# Shaping a minibinder for a bacterial carrier domain

The target is a carrier domain-containing protein from Bacteria candidate phyla.

Target sequence: MRRAAGTGPAFMTDRDALLEALRAIVARVAGPTRAPAGDMGAETPLTEGGWWLDSVELLEVIVACETEFGITFEPASDLVDDAFRTLGTLAAVIQTKNPELSRA

Starting binder: NEEEEEESEEGAEARVAELFRLFASGRFDIEFLREALEFAENGRLFEALERIVAEYEDDDSEEARRGRRLRRLLRRLRRRSLARRAAQ

Predicted complex (target, then binder):
């Protein structure tokens, strides 16, 4: 085994796995016909200019994340504007609340 | 006196009206998210929302449909809250 420790195939990070799971949740909430084709990455906004989720859809994402990742969002500290701007910012909050998802 | 009954009833209905106002804005509002989660945990607020949404049950407007979607989501949140309390 070489020092690279990596196998030939790409190794997904815990963050990459989290982002893929989040994308799946958002796509499910938004509906299959609204899921954008092409490069939808961590920087794509959840609302204006991206997925265009409304507040009810964001609540559905929040609930799904709590179930999927075994966390509870605290309204005063976790539900801040920046937390729900993109998949990336949401992933960061989730990693803080569930340290098992933040192995880097 | 009647102040206690007034506050609990009128206060809940006023809170529902404000939640609908935030919802009708159509934009993300962190205050709306915080209020919605509180509605799921407070039985009087939840029942008031249920009553008001029921007034529009047969309405085909987008506003009425959004209200029914919010009610379904809050029912899920409330079930989650009750289940977590039962597990503790």
């Amino acid at each position: 085994m070489r020092r690279a420790a990596g196998t030939g195939p790409a190794f997904m990070t815990d963050r990459d796995a989290l982002l893929e799971a989040l994308r799946a949740i958002v796509a499910r909430v938004a509906g299959p016909t609204r899921a954008p084709a092409g490069d939808m990455g961590a920087e794509t906004p959840l609302t204006e200019g991206g997925w265009w989720l409304d507040s009810v859809e964001l609540l559905e994402v929040i609930v799904a994340c709590e179930t999927e990742f075994g966390i509870t969002f605290e309204p005063a500290s976790d539900l801040v504007d920046d937390a729900f701007r993109t998949l990336g910012t949401l992933a960061a909050v989730i990693q803080t609340k569930n340290p098992e998802l933040s192995r880097a | 006196n009647e102040e206690e009954e007034e506050e609990s009833e009128e206060g809940a209905e006023a809170r529902v009206a404000e939640l609908f106002r935030l919802f009708a804005s159509g934009r993300f509002d962190i205050e709306f998210l915080r209020e919605a989660l509180e509605f799921a945990e407070n039985g009087r607020l939840f029942e008031a929302l249920e009553r008001i949404v029921a007034e529009y049950e047969d309405d085909d407007s987008e506003e009425a449909r959004r209200g029914r979607r919010l009610r379904r989501l809050l029912r899920r949140l409330r079930r989650r809250s009750l289940a977590r309390r039962a597990a503790q």

All structures and outcomes here are computed from models of the interface, and none is measured.

## The loop and helix 2

Round 1. What happens when the binder takes p.Phe28Tyr in its loop, with p.Leu33Lys and p.Arg34Met in helix 2?

Prediction: The set is expected to hurt. In the parent, the best design so far, Phe28 rests on target Thr47 and Leu58, Leu33 covers target Leu59 and Ile62, and Arg34 hydrogen-bonds to the backbone of target Pro75. The variant cannot be placed reliably, so its contacts are unknown, although a charged lysine plausibly suits that greasy patch poorly.

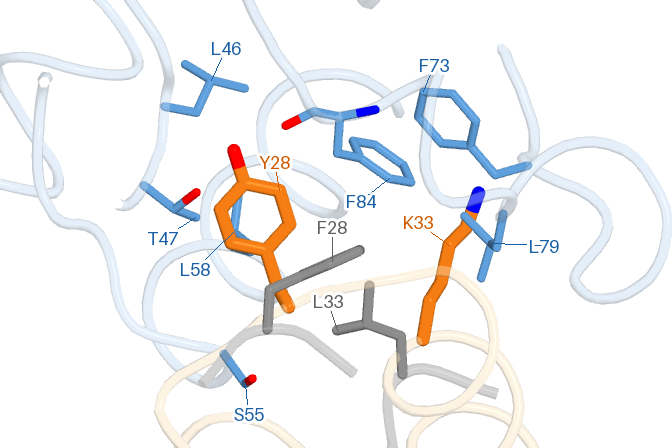
The edits p.Phe28Tyr and p.Leu33Lys, overlaid on the parent's pose near target Thr47, Leu58 and Phe84, with old side chains gray, new ones orange and target residues blue. These views use one predicted model apiece and draw its polar contacts as dashes; a bond that most other predictions lack is treated as absent in the text.

Round 2. How does p.Phe28Tyr fare alongside p.Arg34Thr and, in helix 4, p.Arg84Leu?

Prediction: The edits are predicted to impair binding. Binder Leu33 is intact this time, while Arg84, which lies against target Thr72, is replaced. Again no dependable pose emerges. Both rounds alter binder positions 28 and 34, which casts suspicion on them without separating their effects.

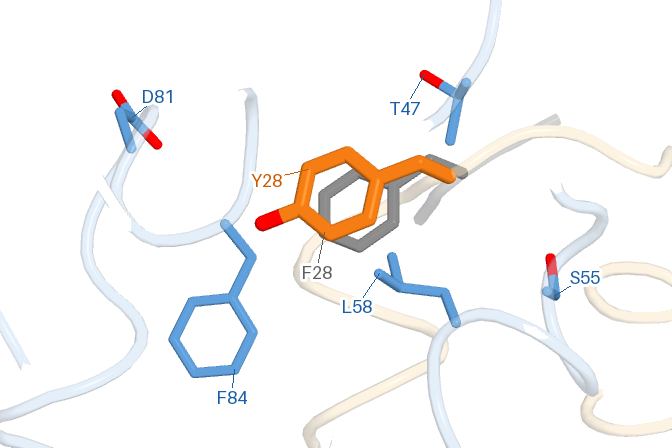
The edit p.Phe28Tyr, with target Thr47, Ser55 and Leu58.

Round 3. What follows from p.Ala14Arg in helix 1, p.Phe32Ile in helix 2 and p.Glu50Arg in helix 3?

Prediction: They are predicted to be harmless, and the parent stays. Binder positions 14 and 50 make no lasting target contact. Isoleucine gives up the packing of Phe32 on target Ser55 and Leu59, but binder Phe23 now reaches that serine and binder Arg66 pairs with target Asp54. The ring at position 32 seems dispensable.

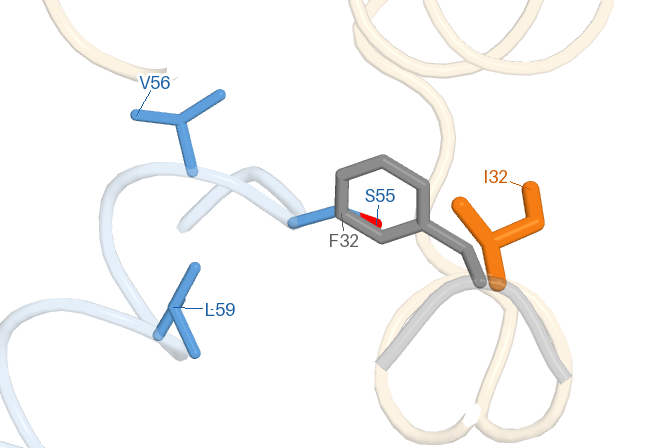
The edit p.Phe32Ile beside target Ser55, Val56 and Leu59.

## Around target Val56 and Leu59

Round 4. Suppose p.Phe28Leu joins p.Arg66His and p.Arg69Val in helix 4: what then?

Prediction: The predicted effect is negative. In the parent, Arg69 leans on target Val56 and forms a salt bridge with target Glu60, while Arg66 has no stable partner. Valine cannot supply that charge, and leucine lacks the flat face of Phe28. Either could matter, but the variant's placement is too uncertain to tell.

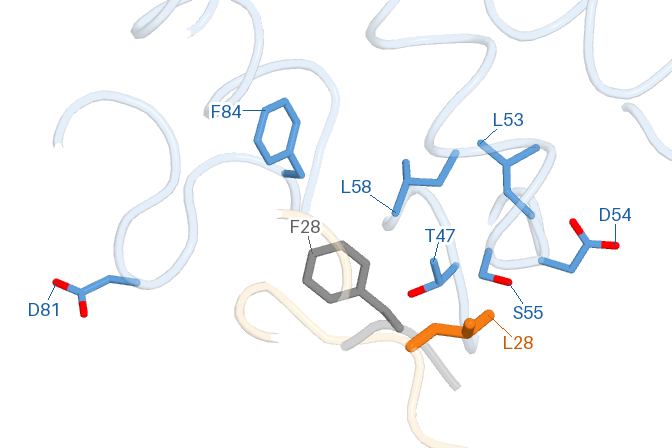
The edit p.Phe28Leu among target Thr47, Asp54 and Leu58.

Round 5. What do p.Ile52Leu in helix 3 and p.Leu70Phe in helix 4 do?

Prediction: Little change is expected, and neither is kept. Binder position 52 stays off the interface. Leu70 only grazes target Leu59, whereas phenylalanine settles against target Val56. Binder Arg69 loses its own packing on that valine, so the ring may simply trade one contact for another.

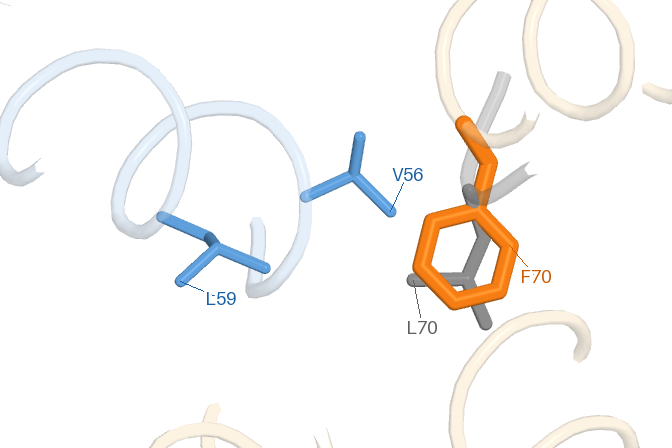
The edit p.Leu70Phe, with target Val56 and Leu59.

Round 6. Where do p.Glu5Arg in helix 1, p.Phe32Val and p.Leu70Ala take the design?

Prediction: This is a large predicted gain, and the variant becomes the parent. Binder Arg5 has no steady target partner, Val32 just brushes target Ser55, and Ala70 skims target Val56 and Leu59. Elsewhere, binder Phe23 gains packing on target Ser55 and Leu59, and binder Arg27 adds a backbone-to-backbone hydrogen bond with that serine. Smaller side chains may let their neighbours seat better. Yet trimming position 32 to isoleucine brought no gain in round 3, and no single edit can take the credit.

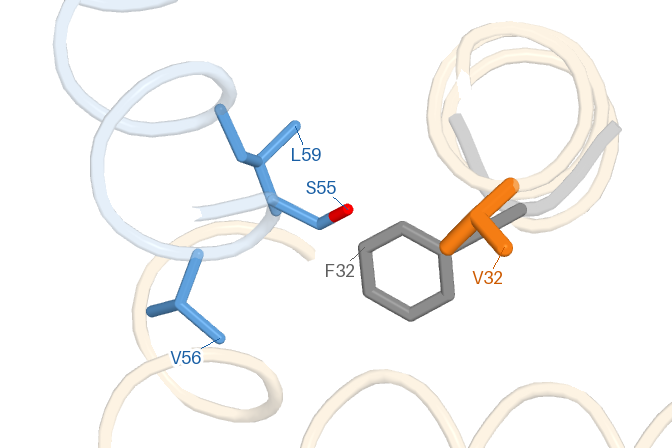
The edit p.Phe32Val near target Ser55, Val56 and Leu59.

## The binder's body and the central patch

Round 7. What comes of p.Leu22Ala in helix 1 and p.Phe39Val in helix 2?

Prediction: The pair is predicted to improve binding greatly and is carried forward. Neither position holds a steady target contact before or after. Even so, binder Ile30 picks up target Val80 and Asp81, and binder Arg76 regains target Val63, while some other contacts lapse. The effect looks indirect, perhaps a shift in how the binder's helices settle together.

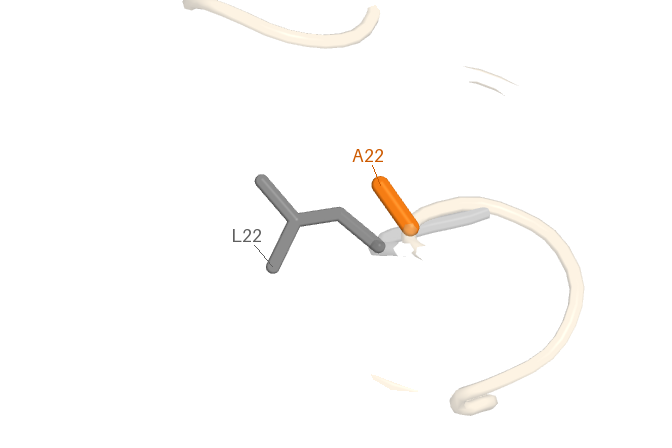
The edit p.Leu22Ala, with no target residue near enough to draw.

Round 8. How does the parent respond to p.Val32Gln, with p.Ala70Trp and p.Leu77Met in helix 4?

Prediction: The combination is expected to hurt badly. Gln32 loses valine's contact with target Ser55, Trp70 meets target Leu59 where alanine met Val56, and Met77 rests on target Val63 as leucine did. The backbone of binder Arg27 also loses its hydrogen bonds to target Ser55. The added bulk may together unseat the loop, although phenylalanine at position 70 was tolerated in an earlier parent.

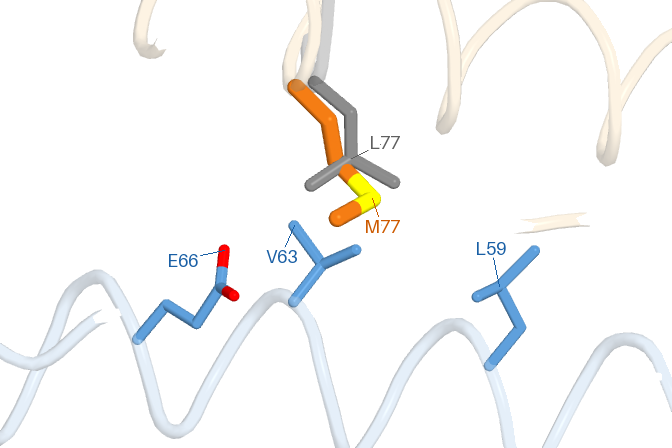
The edit p.Leu77Met, with target Leu59, Val63 and Glu66.

Round 9. What is the effect of adding negative charge through p.Arg27Glu in the loop and p.Ala48Glu in helix 3?

Prediction: The predicted effect is neutral, so the parent is unchanged. Binder Glu27 keeps the same hydrogen bonds to target Ser55, and position 48 remains out of contact. Those bonds use the binder's main chain, which probably explains why the side chain can reverse its charge.

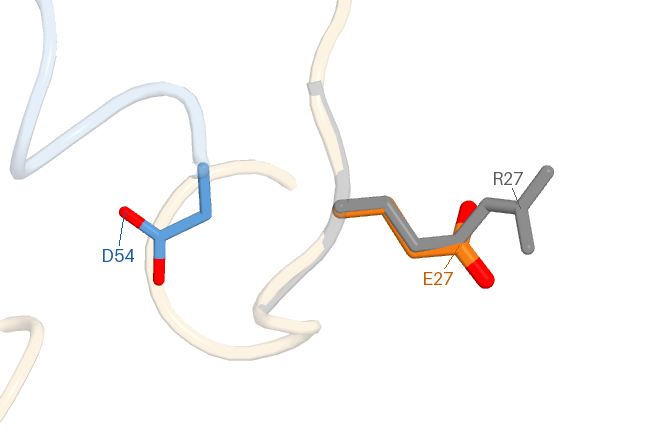
The edit p.Arg27Glu near target Asp54.

## The contact faces of helices 2 and 4

Round 10. What if aromatic rings arrive through p.Arg34Trp and p.Arg84Tyr?

Prediction: A large loss is predicted. Arg34 lies along target Pro75 and Leu79 and hydrogen-bonds to the latter's backbone. Tryptophan keeps the bond but loses the packing, and binder Ile30 comes away from target Val80 and Phe84. Position 84 hardly reaches target Thr72 in either form, making position 34 the likelier cause.

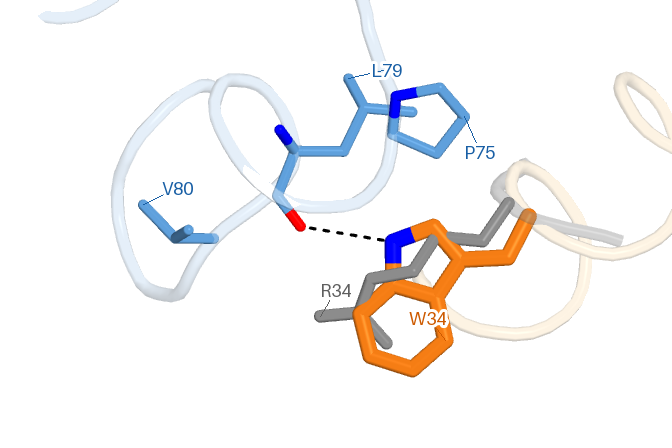
The edit p.Arg34Trp beside target Pro75, Leu79 and Val80.

Round 11. How do p.Arg27Trp, p.Arg69Ile and p.Leu73Ala play out?

Prediction: Together they are predicted to be harmful. Trp27 preserves the loop's backbone bonds. In helix 4, Ile69 touches target Val56 and Glu60 but loses arginine's salt bridge to that glutamate and its hydrogen bond to the backbone of target Val29. Leu73 spans target Leu59, Glu60 and Val63, whereas alanine reaches only the leucine. Lost charge pairing and thinner packing may both contribute.

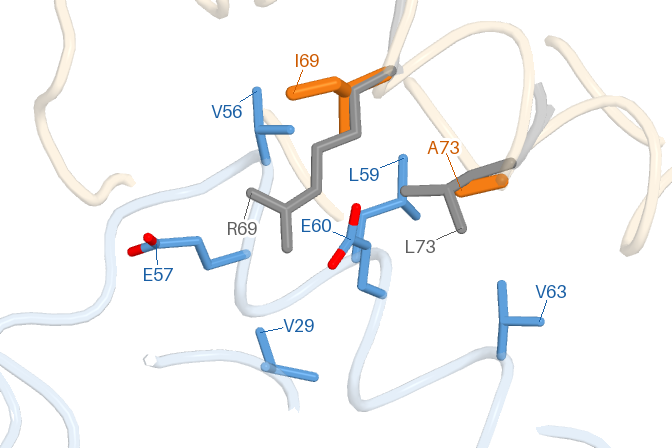
The edits p.Arg69Ile and p.Leu73Ala, with target Val29, Val56, Leu59, Glu60 and Val63.

Round 12. Further along helix 4, what do p.Arg76Tyr and p.Arg80Trp bring?

Prediction: The predicted effect is strongly negative. Tyr76 sits on target Val63 much as arginine does. Arg80 forms a salt bridge with target Glu66 and hydrogen-bonds to target Thr67 and the Val63 backbone. Tryptophan exchanges these for packing on that glutamate and a bond to the backbone of target Ile71. A neutral ring is probably a poor substitute at this acidic spot.

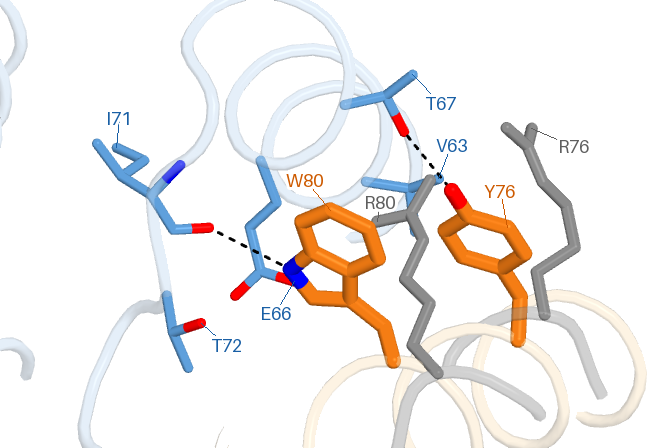
The edits p.Arg80Trp and p.Arg76Tyr among target Val63, Glu66, Thr67 and Ile71.

Round 13. What about p.Arg34Leu, combined with p.Leu74Trp and p.Arg80Lys in helix 4?

Prediction: These edits are predicted to impair binding severely. Lys80 retains the links to target Glu66 and Thr67 but drops the bond to the Val63 backbone. Trp74 scarcely meets target Leu59, on which leucine packed. Leu34 still touches target Leu79 but cannot hydrogen-bond through its side chain, and binder Ile30 loses target Leu79, Val80 and Asp81. With losses so scattered, lysine cannot be judged alone.

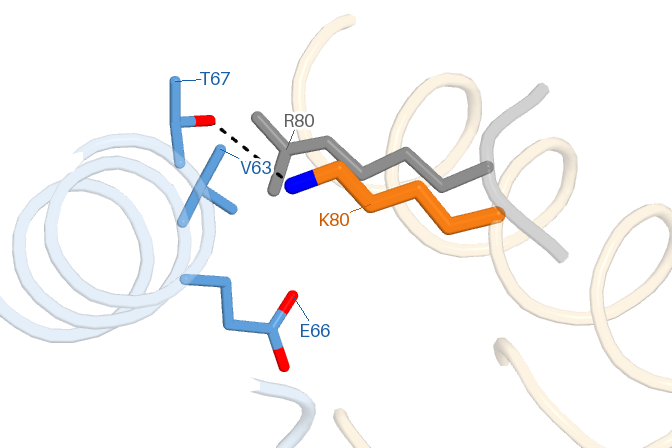
The edit p.Arg80Lys, with target Val63, Glu66 and Thr67.

Round 14. Which way do p.Gly26Val in the loop, p.Arg34Phe and p.Arg66Leu move the design?

Prediction: They amount to a steep predicted loss. Val26 lacks glycine's faint contact with target Asp54, and Leu66 forfeits the salt bridge that Arg66 makes to it in this parent. Phe34 merely grazes target Leu79 and Asp81. Binder Arg27 also loses its bonds to target Ser55, possibly because valine cannot adopt the backbone shape that glycine allows.

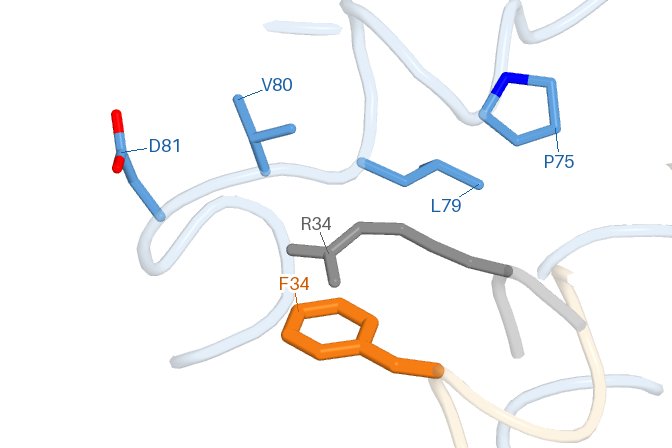
The edit p.Arg34Phe near target Pro75, Leu79 and Asp81.

Round 15. What results from p.Ala36Asp and p.Leu37Tyr in helix 2, plus p.Arg66Trp?

Prediction: The trio is predicted to be very harmful. Tyr37 keeps leucine's contacts with target Phe73, Pro75 and Leu79, adds target Ile62 and hydrogen-bonds to target Glu66. However, Asp36 puts a charge where alanine met hydrophobic target Leu59, and Trp66 swaps the salt bridge with target Asp54 for packing on Val56. These costs may outweigh the tyrosine's wider reach.

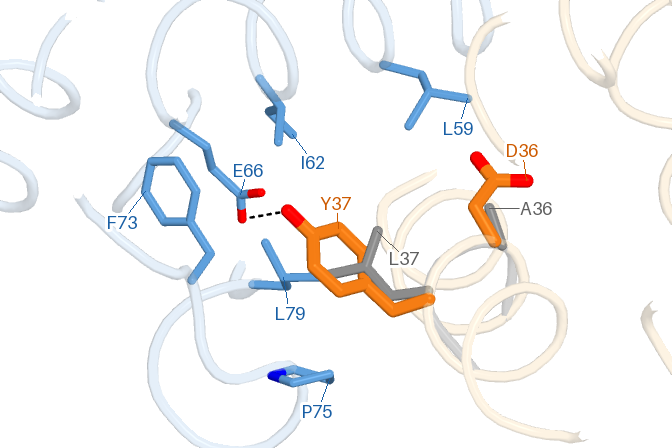
The edits p.Leu37Tyr and p.Ala36Asp, with target Leu59, Ile62, Glu66 and Phe73.

Round 16. How does p.Arg27Glu fare with p.Glu38Ile in helix 2 and p.Leu49Phe in helix 3?

Prediction: The set is expected to help, and all three edits are kept. Glu27 maintains the backbone bonds to target Ser55, and position 49 stays clear of the target. Ile38 packs against target Pro75, where glutamate had no lasting contact. Binder Arg80 gains bonds to the backbone of target Glu66 and Ile71, and binder Arg84 bonds to target Thr72. A nonpolar side chain against proline's ring is a plausible contributor, though it is never tested alone.

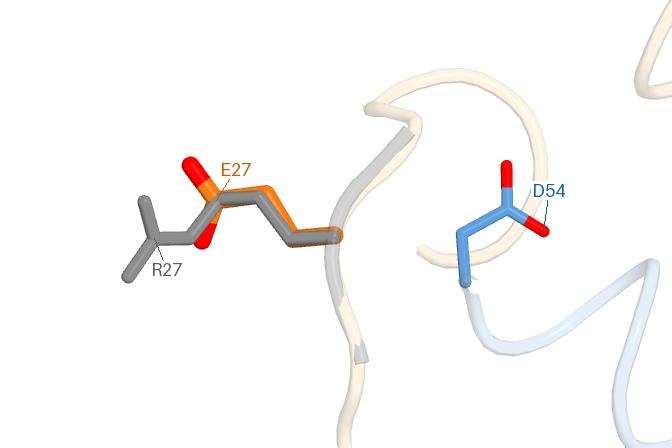
The edit p.Arg27Glu, shown with target Asp54.

## The whole interface

The best design overall combines the edits of rounds 6, 7 and 16. Its interface is modelled with confidence, and it is predicted to bind far better than the starting binder.

Final binder: NEEEREESEEGAEARVAELFRAFASGEFDIEVLREALIVAENGRLFEAFERIVAEYEDDDSEEARRGRRARRLLRRLRRRSLARRAAQ

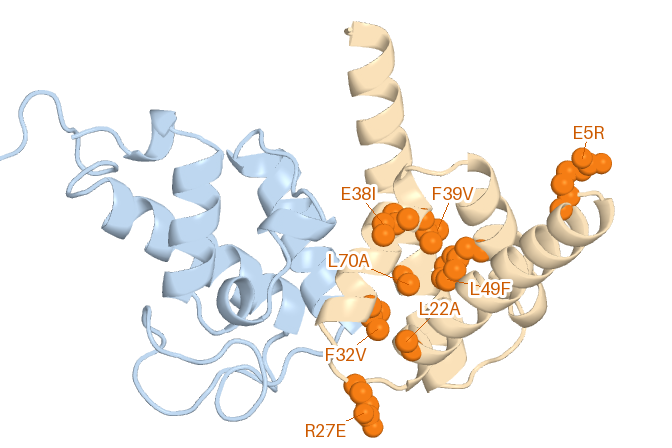
The final complex, with the target pale blue, the binder pale orange and side chains that differ from the start as orange spheres.

So what does this target want? The predictions favor a hydrophobic centre, with binder Phe23, Phe28, Leu33, Ala36, Leu73 and Leu77 covering target Val56, Leu58, Leu59, Ile62 and Val63. Beside it, binder Ile30, Leu37 and Ile38 offer aliphatic side chains to target Phe73, Pro75, Leu79 and Phe84.

Around that centre they favor arginines. Binder Arg66, Arg69 and Arg80 pair with target Asp54, Glu60 and Glu66 respectively, while binder Arg34 both packs and hydrogen-bonds at target Leu79. Every variant replacing one of these is a predicted loss, though always in company with other edits.

The binder loop holds target Ser55 through its backbone, so position 27 accepts arginine or glutamate, and Gly26 seems worth keeping. The favored designs also carry small side chains at binder positions 32 and 70 and, away from the target, at 22 and 39. The predictions argue against charge at binder positions 33 and 36, replacing Phe28, trimming Leu73, enlarging positions 32 and 70 together, and exchanging those surrounding arginines for hydrophobic residues.